Client: The target is an Hpt domain-containing protein from Hyphomicrobiales: MNDVPEVSTAEVAGEETFQARMTELRRRFVERTRRDADLVRTFTSRLERGEPLAGDLLRDLARTAHGLSGAAGVFGFEAISEAAHRLERRVRRLDGDVGDPRPMLATLEAELEALWARADLV

The starting minibinder is: SSEADERLKREFGALPLSAKADFLIERIKYARARGPMDDAKYDALLDFLLENFSYDDAERILKEARRRAEGETRRVVAEVLRRLRALRE

The two are predicted to dock like this:
């Protein structure tokens, strides 16, 4: 008696429903990233102009990078997750520490732009 | 559309408890494959659960996932459950 396991109709429907929901949540995540990018660009602009780094702006950027890193990691946007993680670590160390966040900002901005280009095509 | 999105959310919510628990376990395994769990990943998992489910349903899913998961994945599920419960306090 050789039985080959077969995927039931209920299991296929459940998997399809899960994947459709994940696609929707990923799309909503992408839309959220456009708002997150406004804060990132604000921080970049201030650094380019040599303006002081305000503590409130640093805390907001760290919080935004934290949330972006986590959500991107859960939803499978690996490059964004890593770039946001690196930015968060750098920003949290700027209190009293010398460090240049500009490479991490540039990397994150580039990854977000690539994400939006793909989302616009779909 | 947002109407289609709400229908899909209801269909997802109607899946059997075991299926929801298995999907959560697989999501945790995916997150863990990229490095150790940190606060950002835990916060994102809670956001995912509460976006899709009521508090009570999320708790039921996490309990079922805890029973089904093994090893470090089970410990992660337990920590998500602890954090969910902390939100009510």

Consultant: All structures and effects on binding here are computed predictions, not measurements.

Client: What does E51Q do? The binder's Glu51, in helix 3, forms a salt bridge with target Arg28.

Consultant: It is expected to reduce affinity sharply, and no reliable pose emerges. Glutamine is similar in size but neutral, so the charge probably matters.

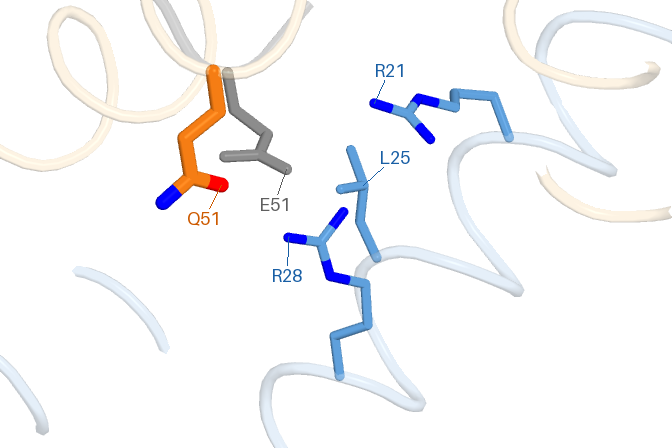
E51Q laid onto the earlier pose near Arg21, Leu25 and Arg28, with the old side chain gray, the new one orange and target residues blue. These views use one predicted model apiece and draw its polar contacts as dashes; a bond that most other predictions lack is treated as absent in the text.

Client: And K9G, where Lys9 in binder helix 1 rests against target Arg21?

Consultant: That is predicted to be damaging. The placement becomes uncertain, perhaps because glycine both removes the packing and loosens the helix.

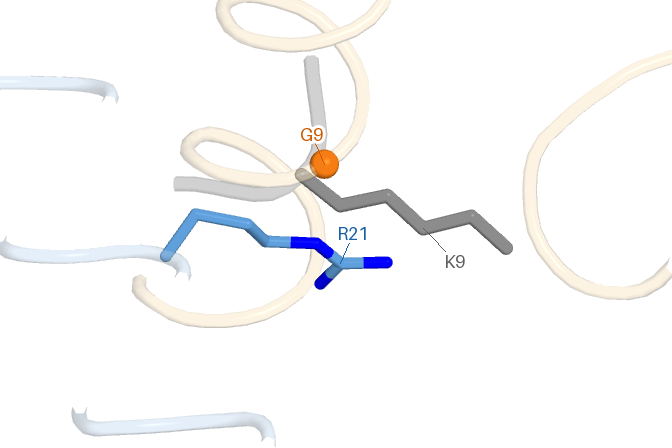
K9G beside target Arg21.

Client: Ala40 in binder helix 3 lies against target His66. What about A40L?

Consultant: A large drop in affinity is expected, with no dependable pose. Leucine may be too bulky where the helices meet.

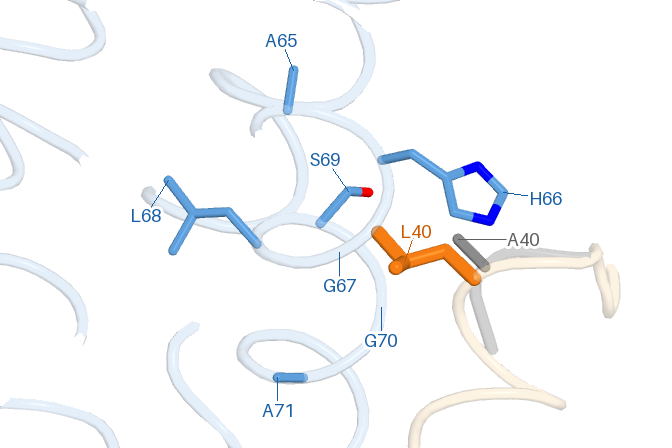
A40L laid onto the earlier pose, facing target Ala65 through Ala71.

Client: How does F23L fare? Phe23 in binder helix 2 touches target Gly14, Glu15 and Phe18.

Consultant: It is predicted to be very damaging. The binder finds no convincing position, suggesting that leucine cannot replace the broad, flat ring.

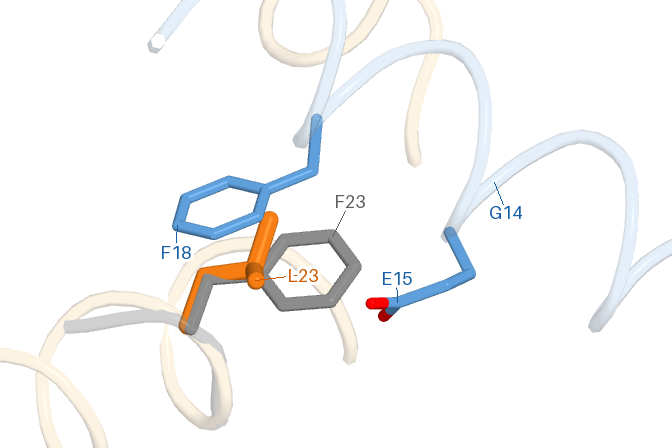
F23L laid onto the earlier pose near target Gly14, Glu15 and Phe18.

Client: Asn52 in binder helix 3 hydrogen-bonds to target Arg21. What happens with N52D?

Consultant: This mutation is expected to enhance affinity and becomes the running best. Aspartate turns the hydrogen bond into a salt bridge, which plausibly helps in this pose.

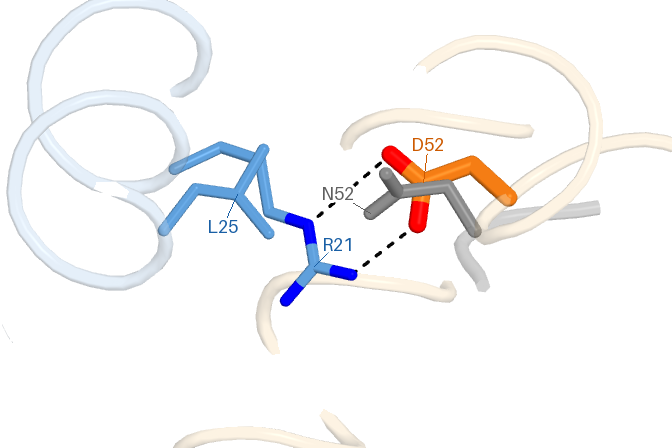
N52D with target Arg21 and Leu25.

Client: What about adding R27M? Arg27 in binder helix 2 contacts target Met22 and Val74, hydrogen-bonds to the Val74 backbone and sits near Arg26.

Consultant: It is predicted to be highly advantageous, so the running best now carries N52D+R27M. Met27 settles on target Leu25 and the pose shifts. Binder Asp5 leaves the like-charged Glu24 for Arg28, while binder Phe12 gains Leu25 and Leu15 gains Arg21. Removing a positive charge from a greasy patch beside Arg26 probably explains the benefit.

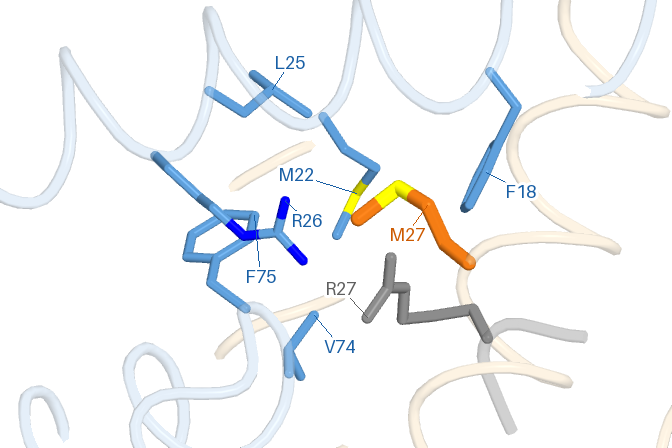
R27M among target Phe18, Met22, Leu25, Arg26, Val74 and Phe75.

Client: Asp43 in binder helix 3 hydrogen-bonds to target His66. How does D43N compare with that running best?

Consultant: It is expected to reduce affinity greatly. Asparagine keeps the hydrogen bond, but the new contacts of binder Asp5, Phe12 and Leu15 disappear. The negative charge may matter, though the local contacts do not explain so large an effect.

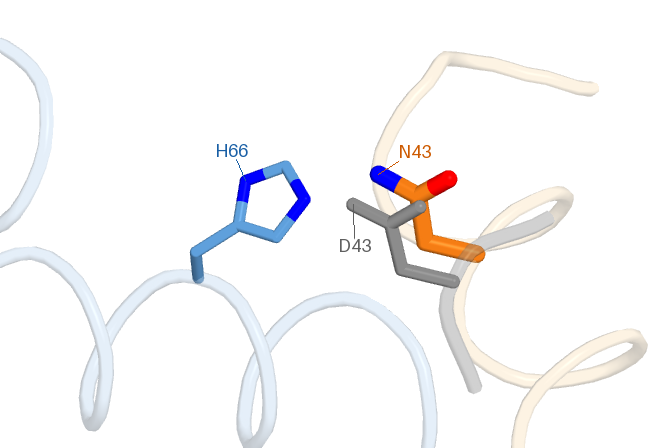
D43N beside target His66.

Client: In the running best, binder Phe23 nestles against target Phe18, Arg21, Met22 and Leu25. What does F23M do?

Consultant: The change is predicted to be severely damaging. The pose moves, and methionine reaches only target Gly14 and Phe18. Being hydrophobic is apparently not enough.

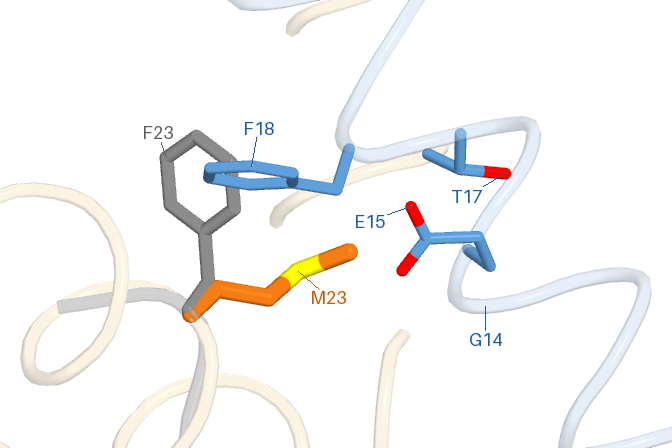
F23M near target Gly14, Glu15, Thr17 and Phe18, with the old binder laid onto the new pose.

Client: And F23W, at that same site?

Consultant: Tryptophan is expected to reduce affinity. It keeps target Phe18 and Arg21 but loses Met22 and Leu25, so the larger ring probably fits less well.

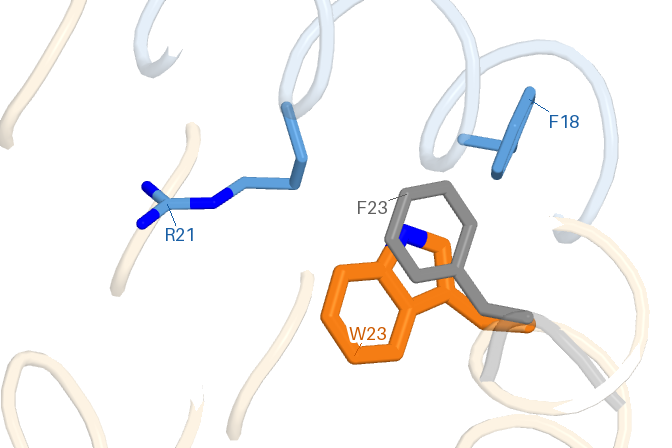
F23W near target Phe18 and Arg21, with the old binder laid onto the new pose.

Client: Binder Met27 leans on target Leu25. What about M27I?

Consultant: It is predicted to be tolerated, with no real gain, so methionine stays. Isoleucine only grazes target Phe18, Leu25 and Val74. Being uncharged and hydrophobic may count for more here than exact shape.

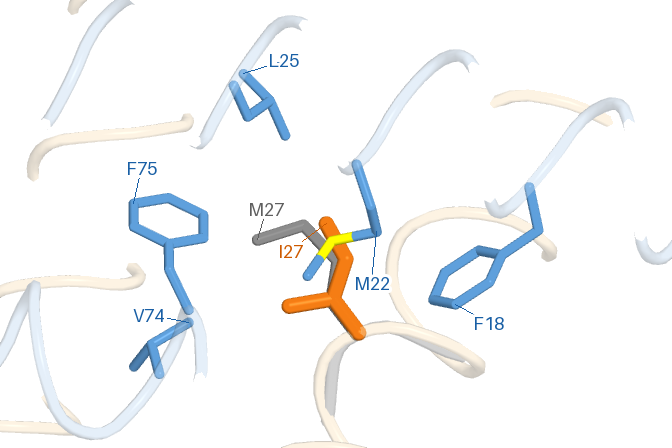
M27I among target Phe18, Met22, Leu25, Val74 and Phe75.

Client: Tyr30 in binder helix 2 covers target Met22, Phe75 and Gly76 and hydrogen-bonds to Arg26. How does Y30S fare?

Consultant: This design is expected to reduce affinity. Serine makes no lasting target contact, presumably being too short to reach either the hydrophobic patch or the arginine.

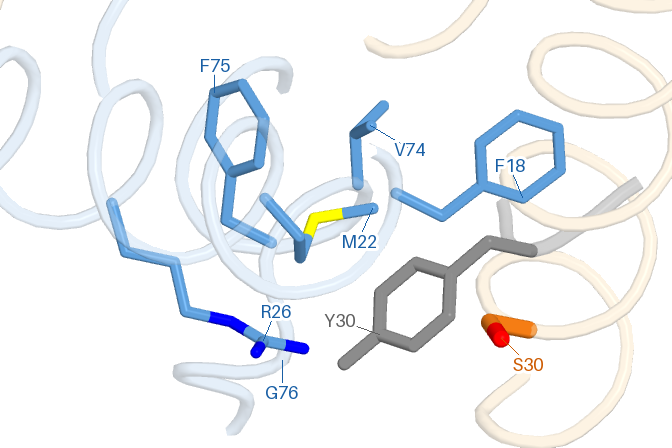
Y30S with target Phe18, Met22, Arg26, Val74, Phe75 and Gly76.

Client: What if D43F replaces the binder aspartate that hydrogen-bonds to target His66?

Consultant: That is predicted to be very damaging. The ring lies against target His66 and Gly67, but the hydrogen bond goes, and binder Leu45 loses target Val74. Both replacements at 43 remove the charge, which points to a need for it.

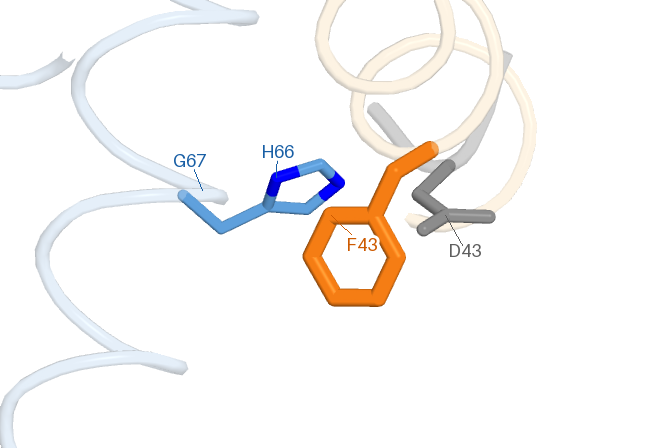
D43F beside target His66 and Gly67.

Client: What about F23R, in place of the binder ring contacting target Phe18, Arg21, Met22 and Leu25?

Consultant: A steep fall in affinity is expected. The pose shifts, leaving arginine against target Glu15 and Phe18. A charged, flexible chain probably suits the original, largely hydrophobic site poorly.

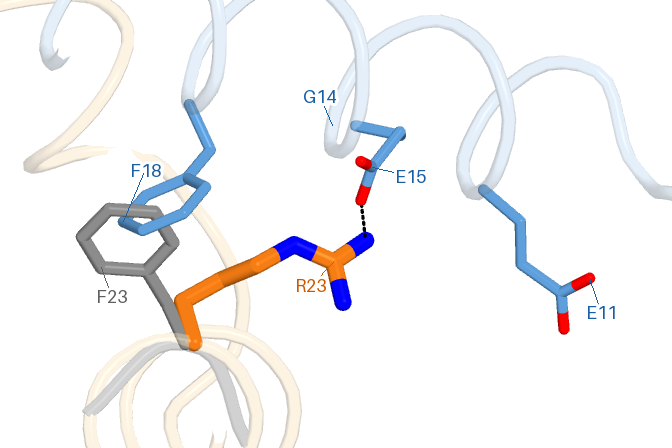
F23R near target Glu11, Gly14, Glu15 and Phe18, with the old binder laid onto the new pose.

Client: Binder Asp52 forms its salt bridge with target Arg28 in the running best. What does D52M do?

Consultant: It is predicted to be tolerated, leaving the running best unchanged. Methionine just brushes target Leu25 and Arg28, while binder Asp5 forms a salt bridge with Arg28 and may compensate. The charge at 52 seems dispensable in this pose.

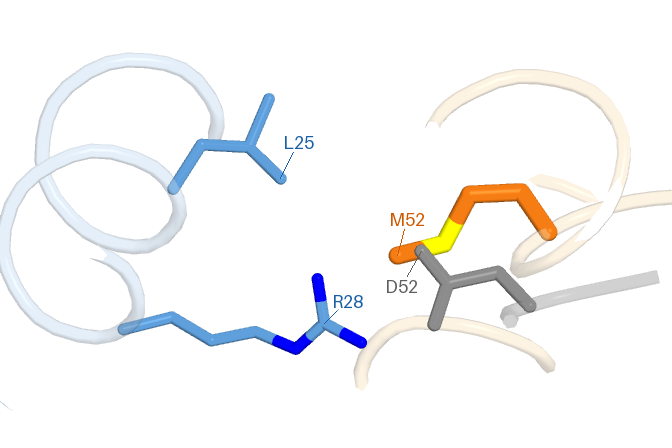
D52M with target Leu25 and Arg28.

Client: And F23N, where the binder's ring meets target Phe18, Arg21, Met22 and Leu25?

Consultant: Asparagine is expected to reduce affinity. Of those partners it keeps only Phe18, probably being too small and polar to cover the site. The contacts do not explain why it costs less than methionine.

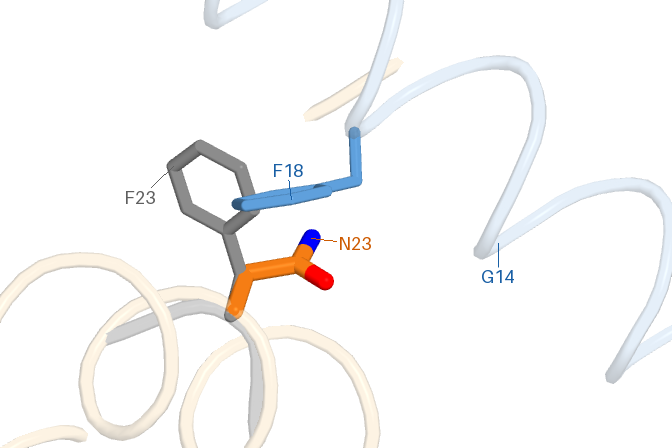
F23N near target Gly14 and Phe18, with the old binder laid onto the new pose.

Client: Asp39 in binder helix 3 only skims target His66. How about D39V?

Consultant: It is predicted to be damaging. Valine packs against His66, yet binder Asp5, Phe12 and Leu15 lose their contacts with target Arg28, Leu25 and Arg21. Why is unclear, though valine is poor at supporting helices.

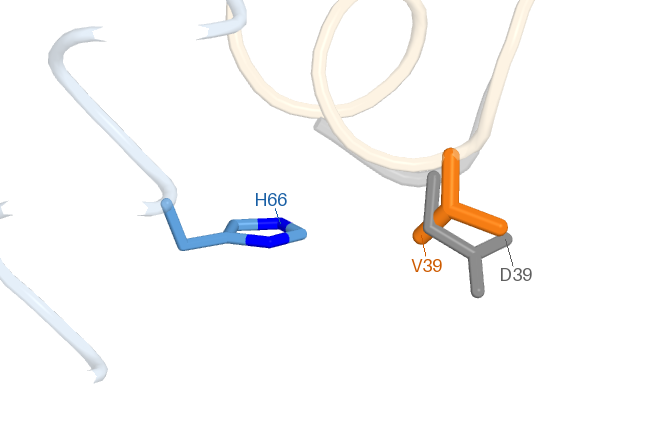
D39V beside target His66.

Client: Leu15, in a binder loop, rests on target Arg21. What happens with L15K?

Consultant: Affinity is expected to stay about the same, and the mutation is not kept. Lysine lightly touches target Thr17, while binder Met27 gains target Val74. Binder Asp5 and Phe12 lose Arg28 and Leu25 here too, so those losses alone probably do not explain the earlier setbacks.

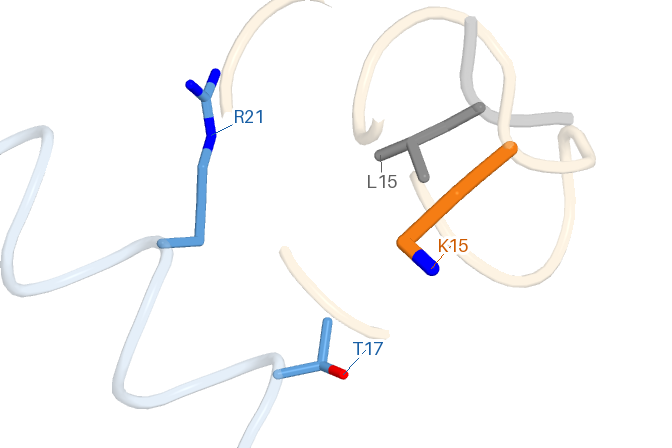
L15K with target Thr17 and Arg21.

Client: Which design is best overall?

Consultant: N52D+R27M, which has a confidently modelled interface and is expected to enhance affinity greatly over the start: SSEADERLKREFGALPLSAKADFLIEMIKYARARGPMDDAKYDALLDFLLEDFSYDDAERILKEARRRAEGETRRVVAEVLRRLRALRE

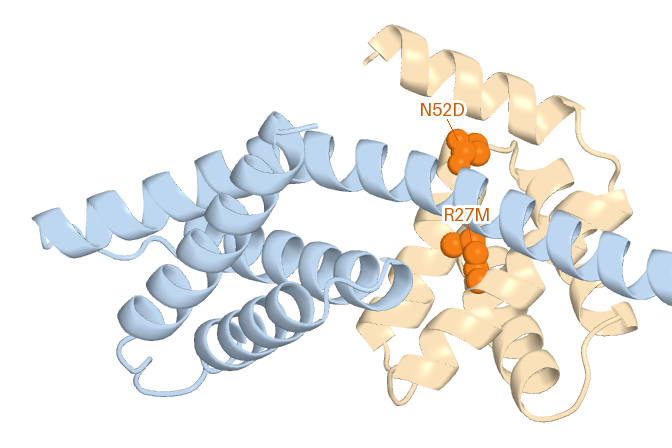
The final complex, with the target pale blue, the binder pale orange and the mutated side chains as orange spheres.

Client: What does this target want from a binder?

Consultant: The predictions favor hydrophobic cover for target Phe18, Met22 and Leu25. That means phenylalanine at binder position 23, where every replacement fares worse, methionine or isoleucine at 27, and tyrosine at 30, reaching toward target Arg26 and Phe75.

They also favor acidic binder residues at two sites: Glu51 facing target Arg28 and Arg32, and Asp43 facing target His66. Binder Ala40 appears best left small, while positions 15 and 52 are more forgiving. The predictions argue against arginine at 23 or 27, glycine at 9, valine at 39, and neutralizing 43 or 51, even with a similarly shaped amide.